# Fitting an antibody to a Sphingomonas cold-shock protein

How does an antibody grip a surface that offers little grease? The site on this Sphingomonas cold-shock protein consists largely of short strands and loops, where threonines, glycines and charged side chains surround a methionine. A binder must find nonpolar contact here while accommodating the polar groups it covers.

Target sequence: MANFGKITTFDVAKGAGMIQPEKGGNPLRFERSALKWDRSDDPSADQRLTYDDGKDANGNACAVNVQPT

Starting heavy-chain and light-chain variable domains: VH: EVQLQESGPGLVKPSETLSLTCTVSGDSVSNYDLNWIRQPPGRALEWMGYIIANGDTNYSLSLRSRITISRDTSKNQYSLRLSSVTAADTAMYYCALLNLGTGALAYWGQGTTVTVSS VL: DIVLTQSPSSLSASVGDRVTITCRASESVDYDGFDMLHWFQQKPGKAPKLLIYLASFLVSGVPSRFSGSGSGTDFTLTISSLQPEDFATYYCQQWLSPPYTFGQGTKLEIK

Computed backbone of the complex, before any changes:
Amino acid sequence: MANFGKITTFDVAKGAGMIQPEKGGNPLRFERSALKWDRSDDPSADQRLTYDDGKDANGNACAVNVQPT
Amino acid sequence: EVQLQESGPGLVKPSETLSLTCTVSGDSVSNYDLNWIRQPPGRALEWMGYIIANGDTNYSLSLRSRITISRDTSKNQYSLRLSSVTAADTAMYYCALLNLGTGALAYWGQGTTVTVSS
Amino acid sequence: DIVLTQSPSSLSASVGDRVTITCRASESVDYDGFDMLHWFQQKPGKAPKLLIYLASFLVSGVPSRFSGSGSGTDFTLTISSLQPEDFATYYCQQWLSPPYTFGQGTKLEIK
């Protein structure tokens, strides 16, 4: 089922951000490459999104397929 | 705006169970990670534990054997139970909600004082 | 447990002064490039108020004279021009791993 969350921050220099899951618990990191939208502007704080659970190369939980709602 | 109000008895006898309620208005308890934090007089804040939006709990190791955090969606309330209390449990008790936009504890109740005394 | 040590434990300063408060963590609070460290202000008889999240991000509505910096284990809260309403105790809190500990607090008194 779809996961929902809000962006807490996006660091332009790192090309990465954090999503706080609506289901609770620890935030998830996401990379700019995980963003699936047609906008040229970077994500903003408090923006609600959908995402899939994923793992990065180190096995850490992250968010992928991050989309606007 | 979401608002929190702690309530419960101000005086608890040693060895008994401390029971507190955090009543939420303005939104559903099922939408939040609720944390209980206490502060002994003149001392630092201590995180006690939380119940997250999916219902899972996590407790400070030092309290784990004595603490239960729960919620009641029909009353829109959270609860804290702390068993076998001693004078060391005398404190101001706060409930606080994690804000999704910051990932931090942005919403706090006013707190309620509990004194453990004979 | 991650221990947070704040310095100084107390200080007095005048209106208009620049004030710095430090928070040192016993181990890094880095989470994949983000510092899981927050700052709170607490006035007597009141609940804590979130000022800064993730080390350096200012909460909406908090005066811009407050700022946060640092990374890893060493963090600083700065008030650039102290105002009378800034009399309070300041706490850092880590949110990397439970228990989500607070520093011991820094009491700021206005001369």
């Amino acid at each position: 089922m779809a996961n929902f969350g809000k962006i807490t921050t996006f660091d332009v220099a790192k090309g990465a951000g954090m999503i706080q899951p609506e289901k609770g618990g620890n935030p998830l990191r996401f990379e700019r490459s995980a963003l699936k939208w047609d906008r040229s502007d970077d994500p903003s704080a408090d923006q609600r999104l959908t995402y899939d659970d994923g793992k990065d190369a180190n096995g850490n939980a992250c968010a992928v397929n991050v989309q606007p709602t | 705006e979401v608002q929190l109000q702690e309530s419960g008895p101000g005086l608890v006898k040693p060895s008994e169970t401390l029971s507190l309620t955090c009543t939420v208005s303005g939104d559903s308890v099922s939408n939040y990670d609720l944390n209980w934090i206490r502060q002994p007089p003149g001392r630092a804040l201590e995180w006690m534990g939380y119940i997250i939006a999916n219902g899972d709990t996590n407790y400070s190791l030092s309290l784990r054997s004595r603490i239960t955090i729960s919620r009641d969606t029909s009353k829109n309330q959270y609860s804290l139970r702390l068993s076998s209390v001693t004078a060391a449990d005398t404190a101001m008790y706060y409930c606080a909600l994690l804000n999704l936009g910051t990932g931090a504890l942005a919403y706090w109740g006013q707190g309620t004082t509990v004194t453990v005394s004979s | 447990d991650i221990v947070l040590t704040q310095s100084p434990s107390s200080l007095s300063a005048s209106v208009g002064d620049r004030v710095t408060i430090t928070c040192r963590a016993s181990e890094s609070v880095d989470y994949d490039g983000f510092d899981m460290l927050h700052w709170f202000q607490q006035k007597p008889g009141k609940a804590p108020k979130l000022l800064i999240y993730l080390a350096s991000f200012l909460v909406s509505g908090v005066p811009s004279r407050f700022s946060g910096s640092g990374s890893g284990t060493d963090f600083t809260l700065t008030i650039s021009s102290l105002q009378p309403e800034d009399f309070a105790t300041y706490y850092c809190q880590q949110w990397l791993s439970p228990p989500y500990t607070f520093g011991q607090g820094t009491k700021l008194e206005i001369k």

Numbering is sequential along each chain. Every structure, and every gain, loss or tie described here, is a computational estimate. Each design is compared with the template, the best design so far.

## Heavy-chain G103A

Heavy-chain Gly103, in CDR-H3, grazes the target's Thr8 and Gln20. With alanine there, predicted binding is reduced. The new methyl group rests against Thr8, but this contact may not repay the loss of glycine's compactness or backbone freedom.

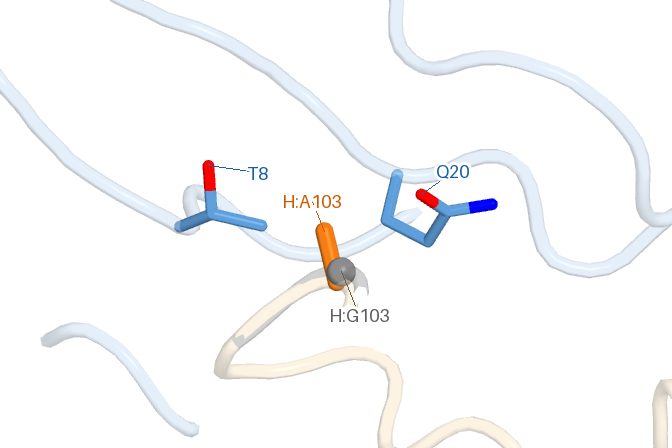
Heavy-chain G103A near Thr8 and Gln20, with the old side chain gray, the new one orange and target residues blue. Only one of the repeated predictions is pictured each time, with dashes for its possible hydrogen bonds; only those that persist from model to model count as bonds in the text.

## Heavy-chain G103E

The same glycine, close to target Thr8 and Gln20, now becomes glutamate. Predicted affinity decreases sharply, and the complex cannot be modelled reliably. Since even alanine is unfavorable, a longer, charged side chain probably has no room.

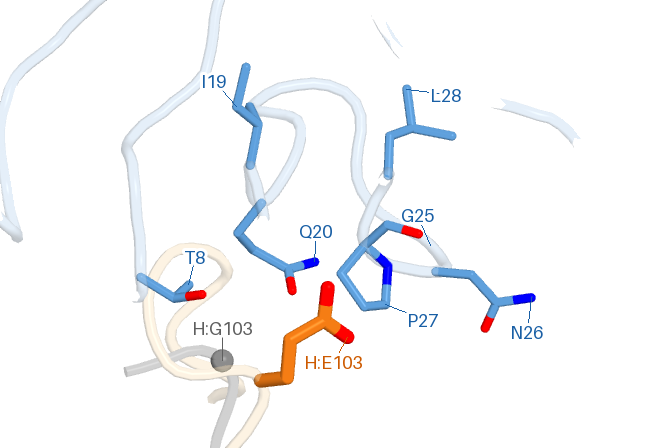
Heavy-chain G103E laid onto the template's pose, near target Thr8, Gln20 and Pro27.

## Heavy-chain N54F

Heavy-chain Asn54, in CDR-H2, forms a backbone-to-backbone hydrogen bond with target Lys23. Phenylalanine leaves predicted binding essentially unchanged. The bond survives, as it needs no particular side chain, and added contact with Lys23 brings no clear benefit. The template keeps asparagine.

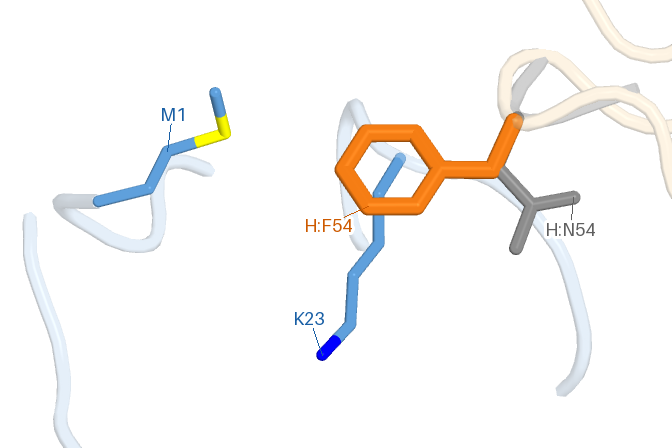
Heavy-chain N54F with target Met1 and Lys23.

## Heavy-chain I52N + L100V + light-chain L54Y

Heavy-chain Ile52 lies against target Gly24 and Gly25, heavy-chain Leu100 against Lys6, Gln20 and Glu22, and light-chain Leu54 against Thr9. Together, the substitutions greatly reduce predicted binding, leaving no dependable structure. One nonpolar contact turns polar, another shortens and the third grows bulkier, so any could be responsible.

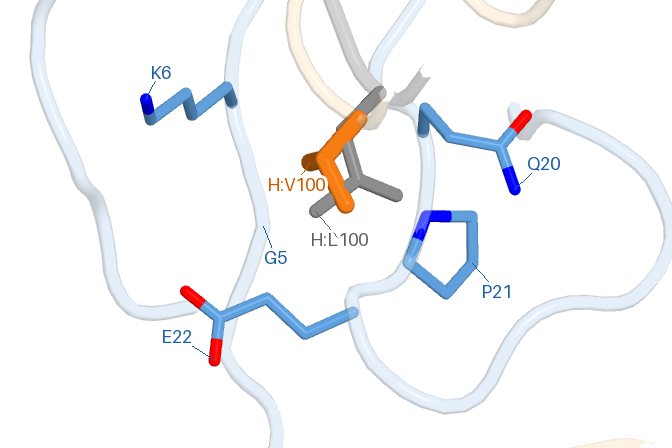
Heavy-chain L100V with target Lys6, Gln20 and Glu22.

## Light-chain D32F

Light-chain Asp32, in CDR-L1, touches target Arg29 and bonds to it through the backbone. It also hydrogen-bonds to target Asn60 and sits near the like-charged Asp56. With phenylalanine, predicted affinity increases, and this design becomes the template.

The backbone bond remains, and the ring lies against Arg29 and Asn60. Relief of charge repulsion, together with a broad contact face, plausibly outweighs the lost hydrogen bond to Asn60. Nearby, light-chain Leu54 gains contact with target Met18, while light-chain Phe34 loses Ala16.

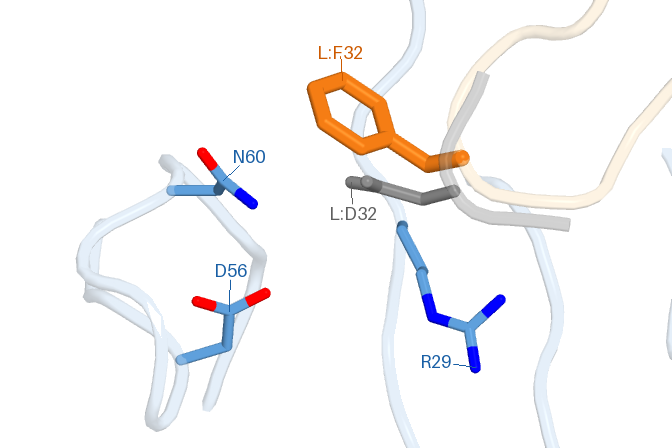
Light-chain D32F with target Arg29, Asp56 and Asn60.

## Heavy-chain T102V

Heavy-chain Thr102 only brushes target Thr8. Valine, which swaps a hydroxyl for a methyl, leaves predicted affinity about the same. The contact stays marginal, suggesting that the hydroxyl contributes little. Threonine remains in the template.

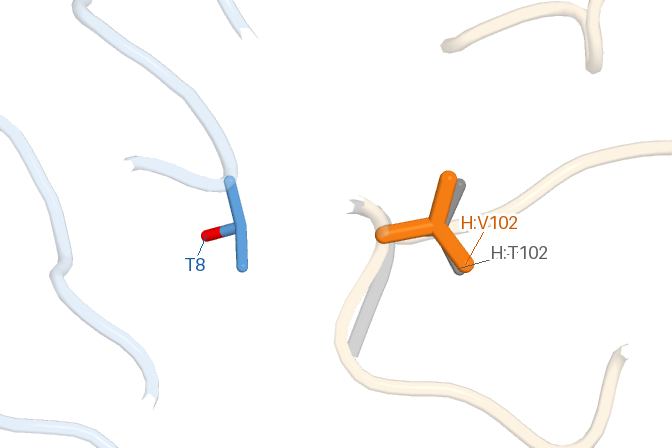
Heavy-chain T102V beside target Thr8.

## Heavy-chain L98S + light-chain F32L + Y53F

Heavy-chain Leu98 rests on target Gln20, and light-chain Phe32 on Arg29 and Asn60. Light-chain Tyr53, a framework residue, skims Thr8 and Ala45. Predicted binding is much reduced, and the binding geometry becomes uncertain. Shrinking the first two side chains may sacrifice contact, but the missing tyrosine hydroxyl could also matter.

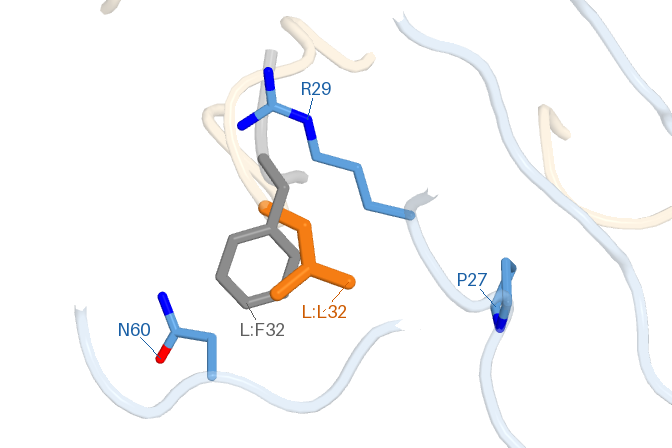
Light-chain F32L with target Pro27, Arg29 and Asn60.

## Heavy-chain D33Q + L100Y + light-chain F34Y

Heavy-chain Asp33 touches target Gly24 and hydrogen-bonds to the Gly25 backbone. Heavy-chain Leu100 meets Lys6, Gln20 and Glu22, while light-chain Phe34 covers Thr9, Asp11, Gly17 and Met18. The combination brings a large decrease in predicted affinity, with no trustworthy pose. Each substitution enlarges a residue already in contact, so crowding is plausible, though its source is unresolved.

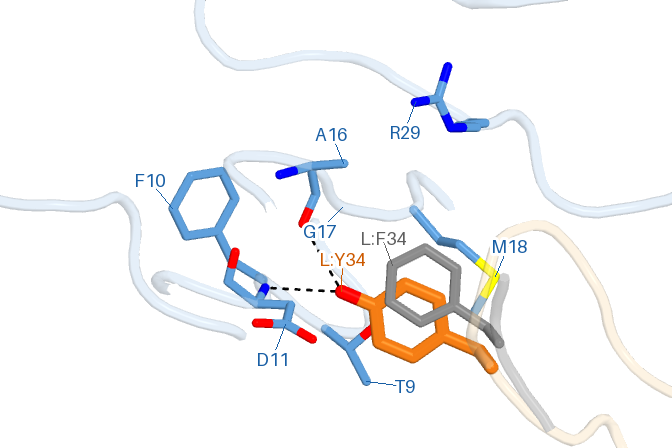
Light-chain F34Y with target Thr9, Asp11, Gly17 and Met18.

## Heavy-chain A53W

Heavy-chain Ala53 sits against target Lys23. When tryptophan replaces it, predicted affinity decreases steeply and the antibody cannot be placed with confidence. The indole is probably too large here and may disturb the neighboring backbone bond to Lys23.

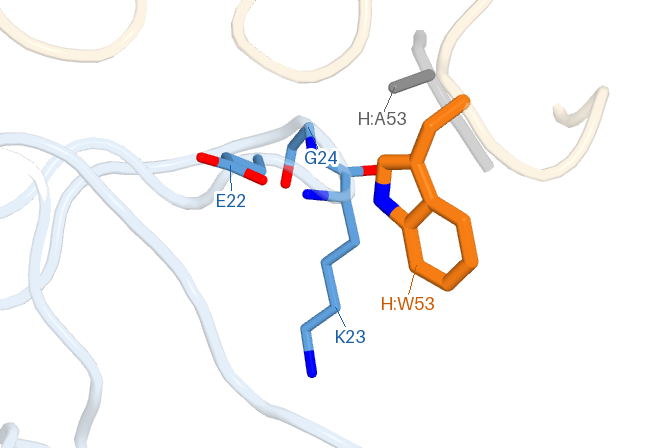
Heavy-chain A53W laid onto the template's pose, beside target Glu22, Lys23 and Gly24.

## Heavy-chain I52Y + L100A + G101S

Heavy-chain Ile52 contacts target Gly24 and Gly25, and Leu100 contacts Lys6, Gln20 and Glu22. Heavy-chain Gly101 lightly touches Lys6, Ile7, Thr8 and Asp46. Predicted binding is strongly reduced, and no reliable arrangement emerges. Alanine gives up most of leucine's surface, while tyrosine and serine add bulk close to the target, but these possible costs cannot be separated.

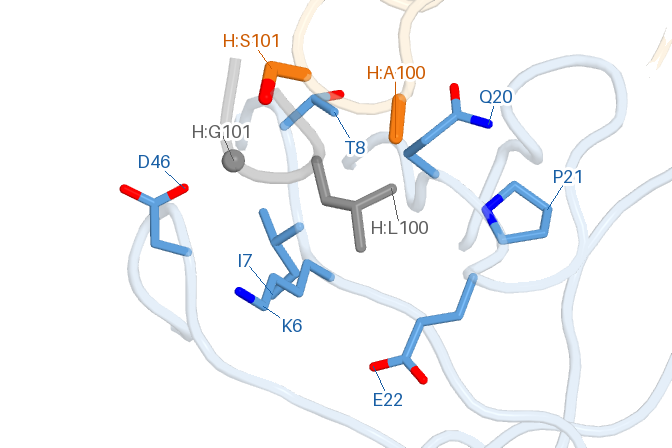
Heavy-chain L100A + G101S with target Lys6, Thr8, Gln20, Glu22 and Asp46.

## Heavy-chain N31Q + L98R + light-chain Y53L

Heavy-chain Asn31 grazes target Glu22, heavy-chain Leu98 leans on Gln20, and light-chain Tyr53 just reaches Thr8 and Ala45. This design has far lower predicted affinity and no credible pose. Burying arginine's charge could be costly, as could removing the tyrosine ring, although no substitution is isolated here.

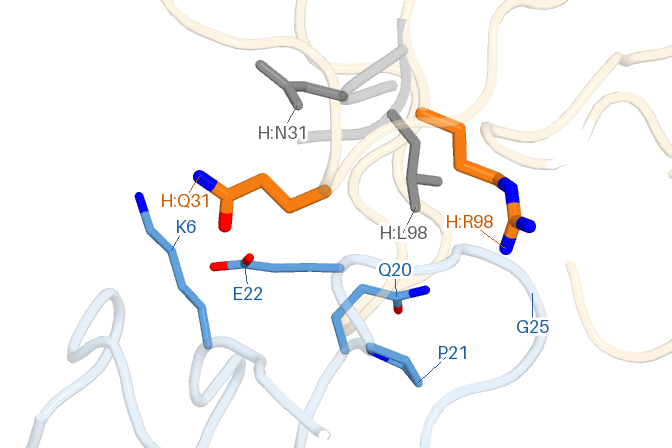
Heavy-chain N31Q + L98R laid onto the template's pose, near target Lys6, Gln20 and Glu22.

## Light-chain Y53D

Light-chain Tyr53, with its faint contacts to target Thr8 and Ala45, now changes alone. Aspartate reduces predicted binding severely and leaves the complex poorly defined. Such slight contacts do not explain the loss. The ring may support nearby binder loops, or a negative charge may be unwelcome.

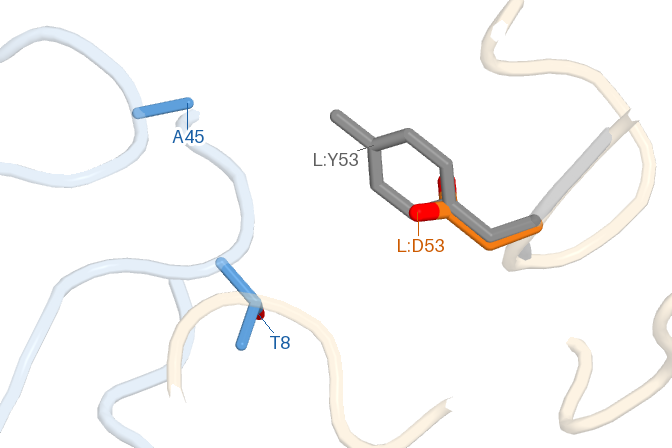
Light-chain Y53D laid onto the template's pose, with target Thr8 and Ala45.

## Light-chain F32Y

Light-chain Phe32 lies against target Arg29 and Asn60. Predicted binding is effectively unchanged with tyrosine. The same contacts and backbone bond persist, suggesting that the ring does the work and the hydroxyl adds little. The template retains phenylalanine.

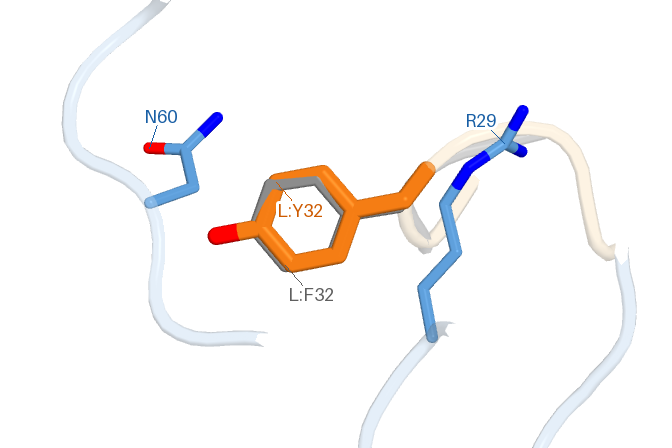
Light-chain F32Y with target Arg29 and Asn60.

## Heavy-chain T102M

Heavy-chain Thr102, at the edge of target Thr8, becomes methionine. Predicted affinity decreases greatly, and the model offers no secure pose. Because valine is tolerated, the likely problem is methionine's length or its lack of branching near the backbone.

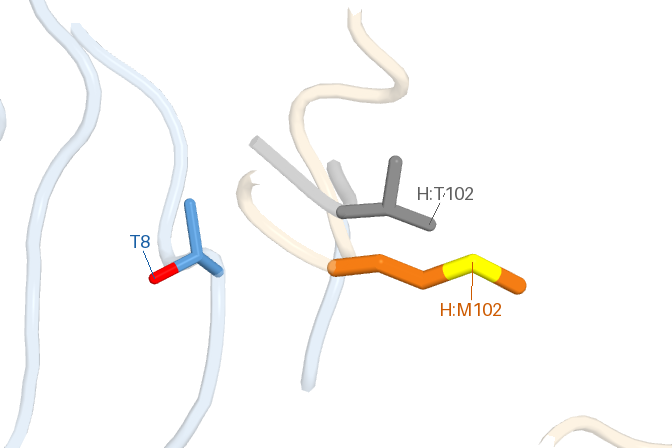
Heavy-chain T102M beside target Thr8.

## Heavy-chain I52L + T102V + light-chain F57L

Heavy-chain Ile52 touches target Gly24 and Gly25, heavy-chain Thr102 brushes Thr8, and light-chain Phe57 rests on Thr9. Predicted binding is improved, and all three substitutions enter the template.

Leu52 keeps only Gly24, Val102 still brushes Thr8, and Leu57 skims Thr8 and Thr9. Heavy-chain Asn54 gains contact with Lys23, while heavy-chain Asp33 loses its hydrogen bond to Gly25. These contacts do not readily explain the gain. T102V alone is neutral, which points toward one of the leucines or a combined effect.

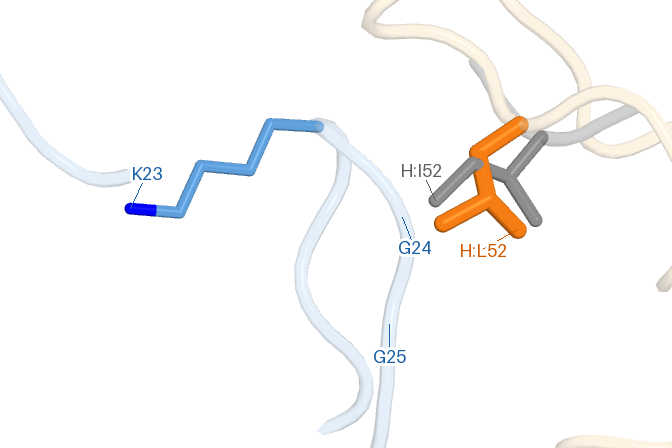
Heavy-chain I52L with target Lys23, Gly24 and Gly25.

## What this target asks of a binder

The best design carries heavy-chain I52L + T102V and light-chain D32F + F57L. Its predicted binding is greatly improved over the start, and its modelled interface is moderately confident.

Final sequences: VH: EVQLQESGPGLVKPSETLSLTCTVSGDSVSNYDLNWIRQPPGRALEWMGYILANGDTNYSLSLRSRITISRDTSKNQYSLRLSSVTAADTAMYYCALLNLGVGALAYWGQGTTVTVSS VL: DIVLTQSPSSLSASVGDRVTITCRASESVDYFGFDMLHWFQQKPGKAPKLLIYLASLLVSGVPSRFSGSGSGTDFTLTISSLQPEDFATYYCQQWLSPPYTFGQGTKLEIK

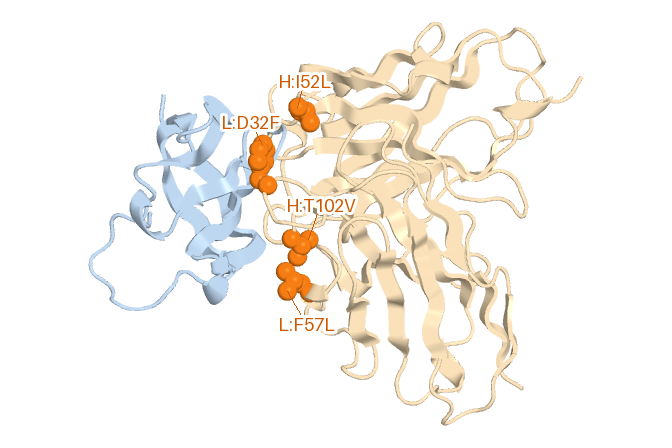
The final complex, with the target pale blue, the binder pale orange and substituted side chains as orange spheres.

On the light chain, the predictions favor an uncharged aromatic ring at position 32, against target Arg29 and Asn60 and in place of an acid near Asp56. Light-chain Tyr31, Phe34, Met36 and Leu54 cover the patch around Thr9, Met18 and Pro27, while the backbone at positions 32 and 33 bonds to Arg29 and Lys14.

On the heavy chain, Leu98 and Leu100 cover target Gln20, and positions 52 to 54 follow Lys23 and Gly24. Keeping those two leucines is prudent, although they change only in combinations. Likewise, leucine at heavy-chain 52 and light-chain 57 is supported only jointly.

Elsewhere, the predictions favor compact heavy-chain residues: alanine at 53, threonine or valine at 102 and glycine at 103. They disfavor added bulk at these positions and aspartate in place of light-chain Tyr53, showing that even a residue with little target contact can be costly to replace.